Engineer: The target is a Ryanodine receptor Ryr domain-containing protein from Bacteroidota.

Target sequence: MLNPEETEAQFEQRWWELMNQMRERFGKKPDLNALLLLIGVQELGQGAGPFTKEQKQDLMHIATCRLFSLSGYYEQEFVDEDGWPHYKLIRPVPFSNLKEQERMLKWHMLEYFDAFLREEE

Starting nanobody, numbered sequentially along the chain: QWQLVESGGGLVQAGGSLRLSCTASGFTFRIYFMGWYRQTAGNEREWVAFITDDGDPYYADSVKGRFTISRDNAKNTVYLQMNSLKPEDTAVYYCAASHSDFFVLGDYWGQGTPVTVSS

All structures and binding changes here are computed predictions, not lab measurements.

What does F102V do in the nanobody's CDR3?

Analyst: Phe102 lies against the target's Phe68, Val93, Phe95 and Gln101. The mutant far outperforms the start in silico and becomes the parent. Val102 touches target Thr64 and Phe68, and binder Glu44 loses its salt bridge to target Lys99. Despite the lost contacts, a compact hydrophobic side chain seems to fit better here.

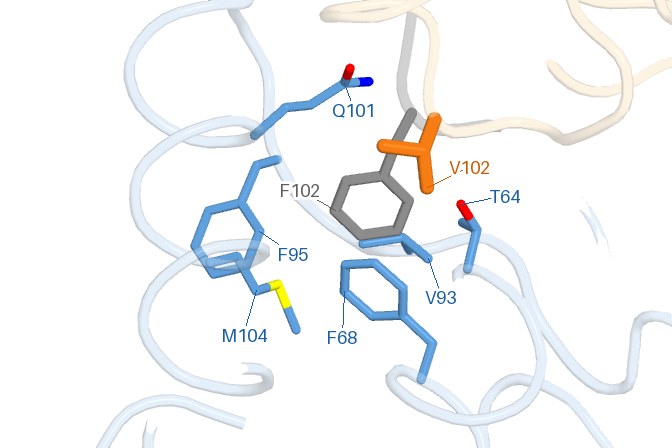
F102V, with the old side chain gray, the new one orange, and target residues including Thr64, Phe68 and Phe95 blue. Each close-up shows one of several predicted models, with close polar atoms joined by dashes; the discussion ignores those that don't recur across predictions.

Engineer: What about S100I, in the same loop?

Analyst: Ser100 only grazes target His61, Thr64 and Tyr74. Predicted binding is much weaker with isoleucine. It rests against Thr64 and Tyr74, but binder Val102 loses touch with Thr64, suggesting that a branched, nonpolar group crowds its neighbour.

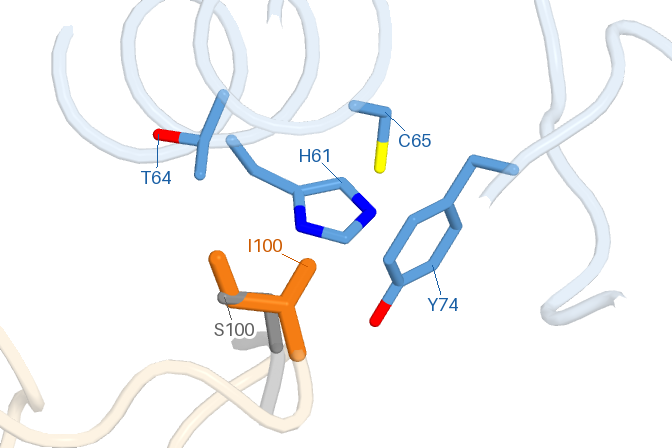
S100I beside target His61, Thr64 and Tyr74.

Engineer: And Y58S, in CDR2?

Analyst: Tyr58 covers the target's Leu89 and Pro92. This mutant underperforms in silico. Serine just brushes Pro92 and is probably too small to cover that hydrophobic patch.

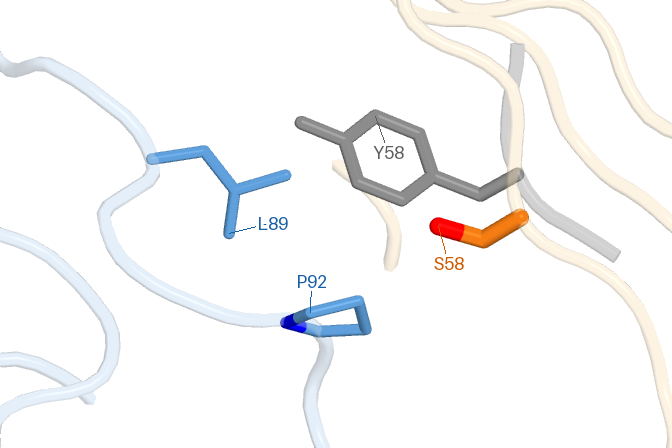
Y58S with target Leu89 and Pro92.

Engineer: How does S100N fare?

Analyst: The parent's serine sits at the edge of target His61, Thr64 and Tyr74. Predicted binding is stronger, so S100N joins F102V in the parent. Asn100 hydrogen-bonds to His61 and settles against Thr64 and Tyr74. A slightly longer polar side chain apparently reaches a partner that serine cannot.

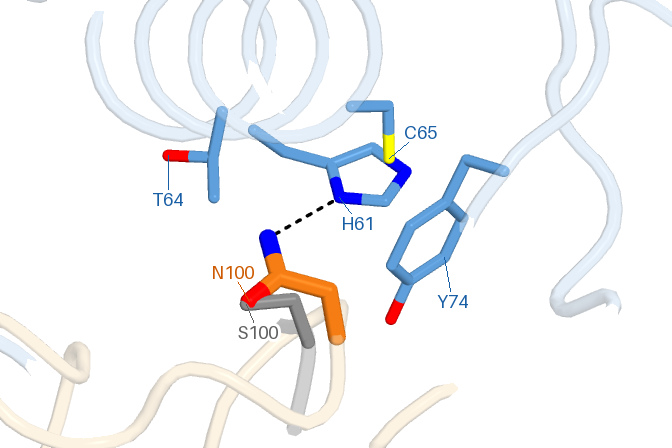
S100N among target His61, Thr64 and Tyr74.

Engineer: What happens next door with H99N?

Analyst: Binder His99 leans on target His61. The mutant underperforms the parent in silico. Asn99 keeps that contact and adds a backbone hydrogen bond to His61, but binder Asn100 loses its contact with target Tyr74. The histidine ring may help position this stretch of CDR3.

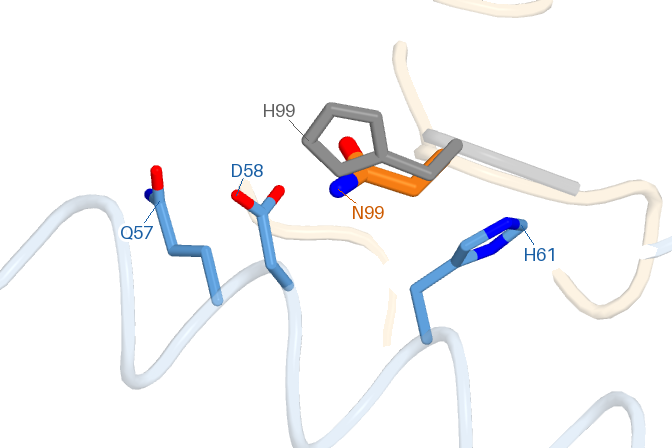
H99N near target Gln57, Asp58 and His61.

Engineer: What does Y32D do in CDR1?

Analyst: Tyr32 makes only glancing contact with target Gln57 in the parent. Predicted binding is far weaker. The mutant cannot be placed reliably on the target, so its contacts offer no explanation. Losing the ring, adding a charge, or both could be responsible.

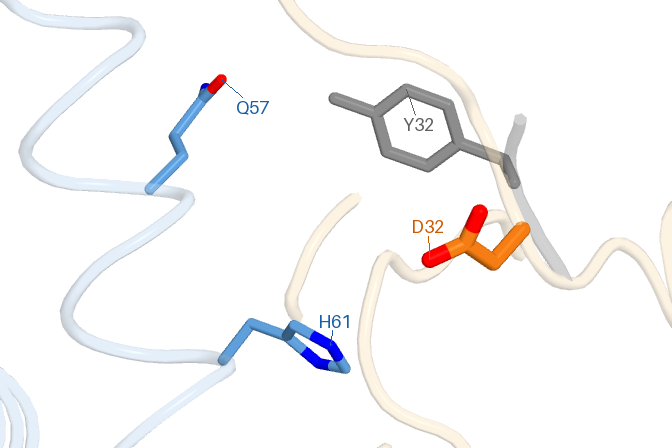
Y32D laid onto the parent's pose, near target Gln57 and His61.

Engineer: And its neighbour, F33I?

Analyst: Phe33 lightly touches target Tyr74 and Leu89. Isoleucine underperforms in silico. It holds no consistent contact with the target, although binder Trp47 gains one with target Phe95. The longer reach of the ring may matter here.

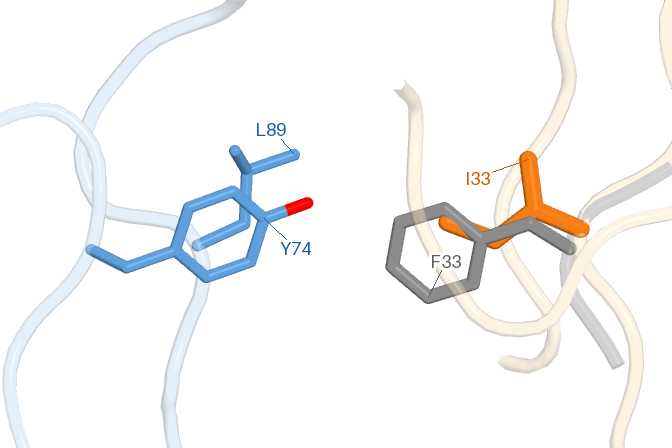
F33I with target Tyr74 and Leu89.

Engineer: Back in CDR3, what about D101G?

Analyst: Asp101 nestles against target Tyr74 and Val93, with side-chain and backbone hydrogen bonds to Tyr74 and another to the backbone of Val93. With glycine, predicted binding is much weaker. Only the backbone bond to Tyr74 survives. Binder Asn100 also loses Tyr74, while binder His99 picks up target Gln57. The aspartate probably anchors the loop, and glycine may add unhelpful flexibility.

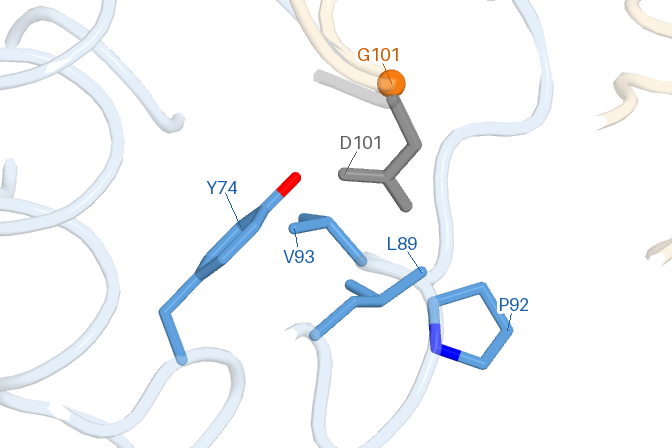
D101G beside target Tyr74, Pro92 and Val93.

Engineer: What if V102F restores the original residue in this parent?

Analyst: Val102 meets the target's helical residues Thr64 and Phe68. The reversal underperforms by a wide margin in silico. Phenylalanine keeps both contacts and adds target Val93, Phe95 and Gln101, and binder Trp47 gains contact with target Ser96. However, binder Asp101 no longer rests against Val93, and binder Glu44 loses target Asn97. The ring touches more, but its bulk likely disturbs the surrounding fit.

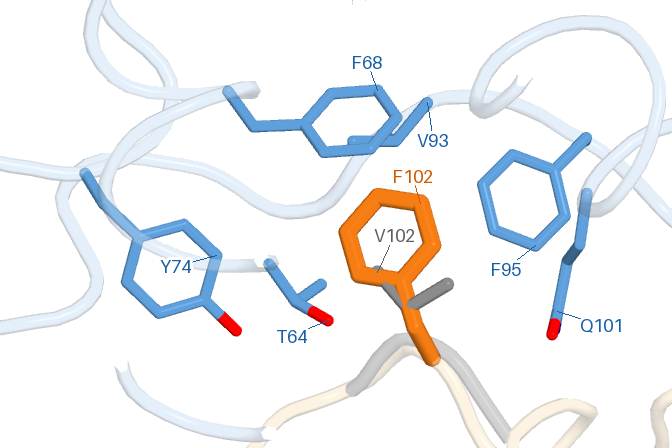
V102F amid target Thr64, Phe68, Val93, Phe95 and Gln101.

Engineer: How about Y58I?

Analyst: The binder's Tyr58 spans target Leu89 and Pro92. Predicted binding comes out far weaker. Isoleucine retains only Pro92. Since serine also loses Leu89, this patch seems to need the breadth of an aromatic ring, beyond hydrophobicity alone.

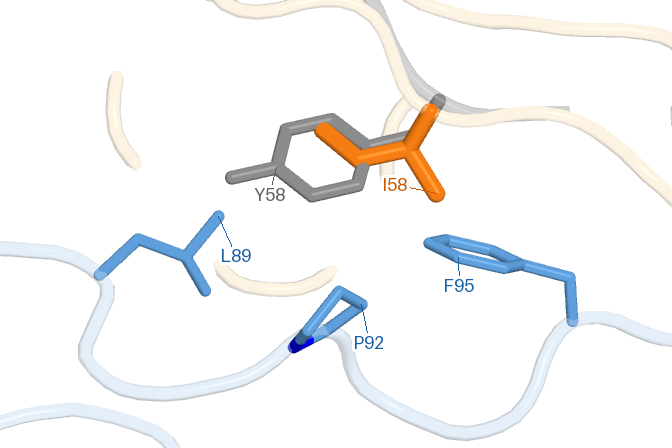
Y58I near target Leu89, Pro92 and Phe95.

Engineer: What does V102K give?

Analyst: Valine sits against target Thr64 and Phe68. Lysine underperforms it heavily in silico, and no dependable binding arrangement emerges. A long, charged side chain is plausibly a poor match for a tight, largely nonpolar spot.

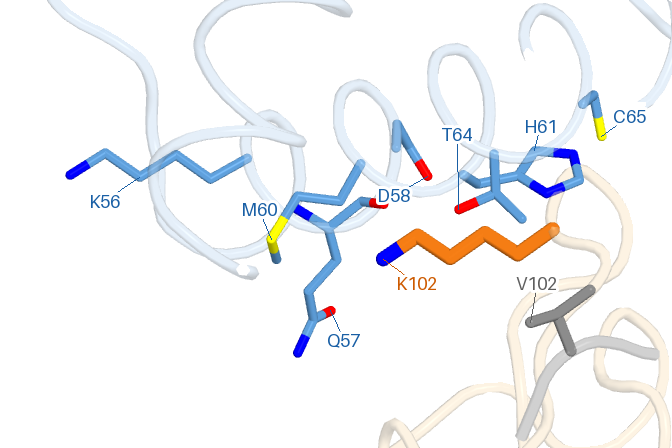
V102K laid onto the parent's pose, with target residues including Gln57, Met60, His61 and Thr64.

Engineer: And V104N, further along CDR3?

Analyst: Val104 contacts Leu98, Gln101 and Glu102 on a target helix and makes a backbone hydrogen bond to Gln101. Predicted binding is weaker. Asparagine keeps the Gln101 interactions but gives up Leu98 and Glu102, and binder Tyr37 loses its hydrogen bond to Gln101. A polar amide probably suits the leucine less well than valine's methyl groups do.

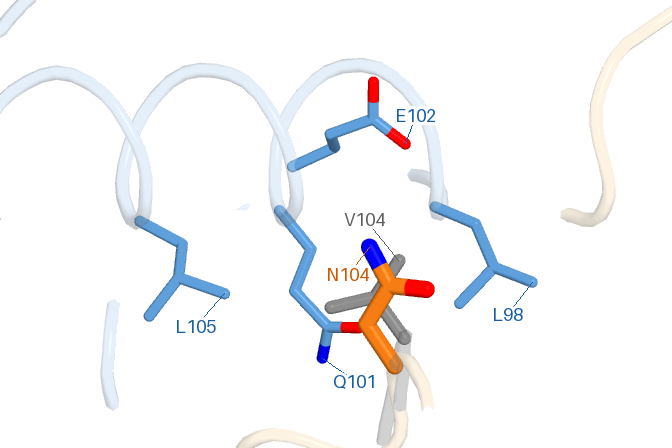
V104N against target Leu98, Gln101 and Glu102.

Engineer: What comes of Y108D?

Analyst: Tyr108, late in CDR3, hydrogen-bonds to target Gln57. The mutant's predicted binding is much weaker. Asp108 loses that bond and merely skims target Lys53, while binder Trp47 gains contact with target Phe95. Aspartate seems too short to stand in for tyrosine.

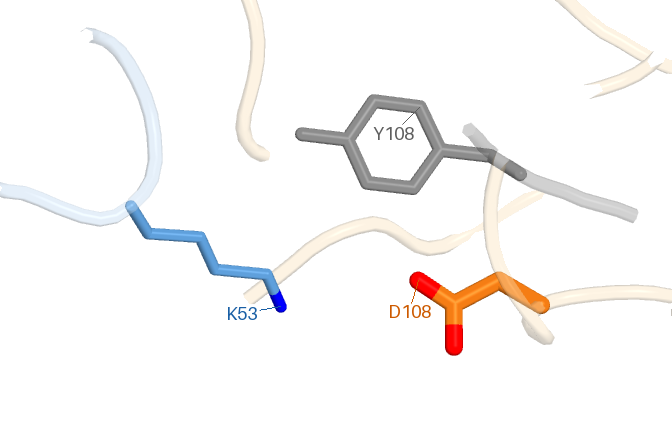
Y108D near target Lys53, with the parent laid onto the mutant's pose.

Engineer: How does N100D compare?

Analyst: Asn100 hydrogen-bonds to target His61 and touches Thr64 and Tyr74. Aspartate outperforms it in silico, and this mutant becomes the parent. Asp100 keeps all those interactions and also fits snugly against His61. Its similarly sized carboxylate may be a better partner for the histidine, particularly if that ring carries some positive charge.

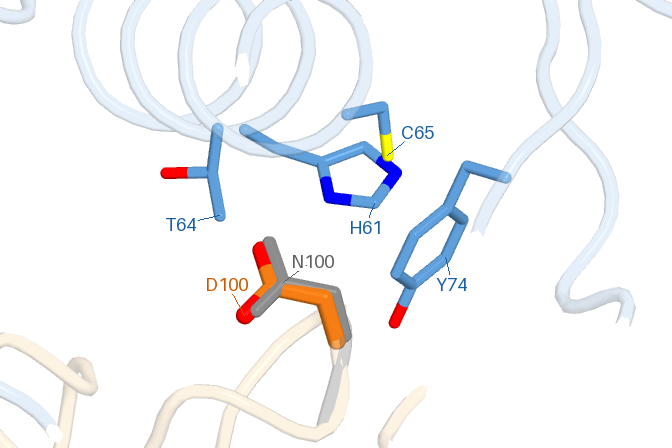
N100D with target His61, Thr64 and Tyr74.

Engineer: And D100E?

Analyst: Asp100 bonds to target His61 and lies against it, Thor64's side chain neighbourhood included: its contacts are His61, Thr64 and Tyr74. Glutamate makes predicted binding far weaker. It keeps the hydrogen bond and Thr64 but loses the close fit with His61 and Tyr74. Binder Leu105 also parts from target Leu32, and binder Asp107 and Tyr108 lose their interactions with target Gln57. The charge is unchanged, so the extra length likely shifts the loop.

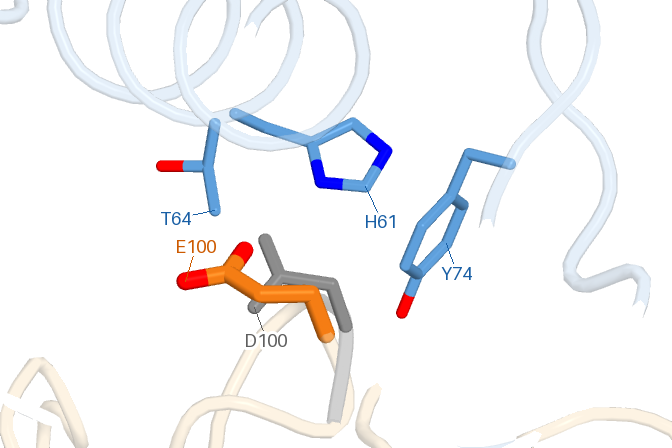
D100E beside target His61, Thr64 and Tyr74.

Engineer: What about Y32T?

Analyst: Tyr32 is just within reach of target Gln57. Threonine underperforms in silico. It has no stable target contact, and binder Asp107 loses Gln57 as well. Together with Y32D, this hints that the ring supports nearby binder residues, since its own contact explains little.

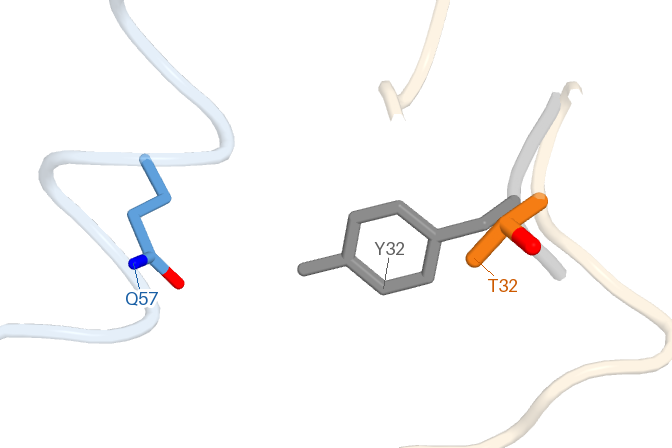
Y32T near target Gln57.

Engineer: Which design is best overall?

Analyst: The one carrying S100D/F102V. It far outperforms the start in silico, and its interface is predicted with confidence.

Its sequence: QWQLVESGGGLVQAGGSLRLSCTASGFTFRIYFMGWYRQTAGNEREWVAFITDDGDPYYADSVKGRFTISRDNAKNTVYLQMNSLKPEDTAVYYCAASHDDVFVLGDYWGQGTPVTVSS

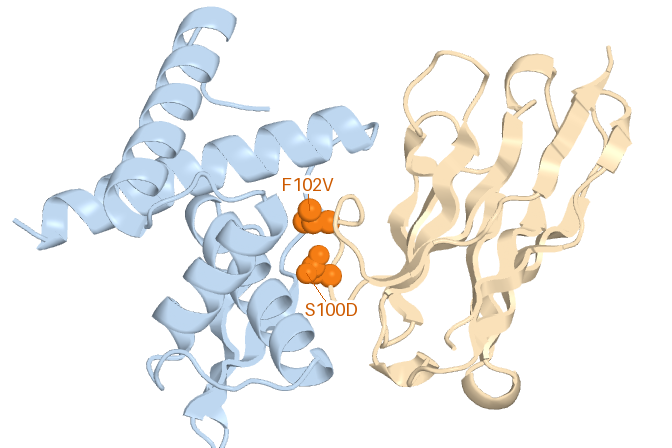
The whole final complex, with the target pale blue, the binder pale orange and the side chains of S100D/F102V as orange spheres.

Engineer: So what does this target want from a binder?

Analyst: The predictions favor a closely fitted CDR3. Binder position 100 does best with a short hydrogen-bonding partner for target His61, aspartate ahead of asparagine. Asp101 ties the loop to target Tyr74 and Val93. Compact, nonpolar valines suit position 102, against target Thr64 and Phe68, and position 104, against target Leu98.

Around that core, they favor keeping the binder's rings: Tyr58 over target Leu89 and Pro92, Phe33 by Leu89, His99 on target His61, and Tyr108 and Tyr32 toward target Gln57. The binder's framework residues Tyr37, Glu44, Arg45, Trp47 and Trp109 also meet the target between Ser96 and Gln101, though no mutant tests them.

The predictions disfavor isoleucine or the longer glutamate at 100, glycine at 101, a bulky ring or lysine at 102, a polar amide at 104, and smaller replacements for the tested rings around the core.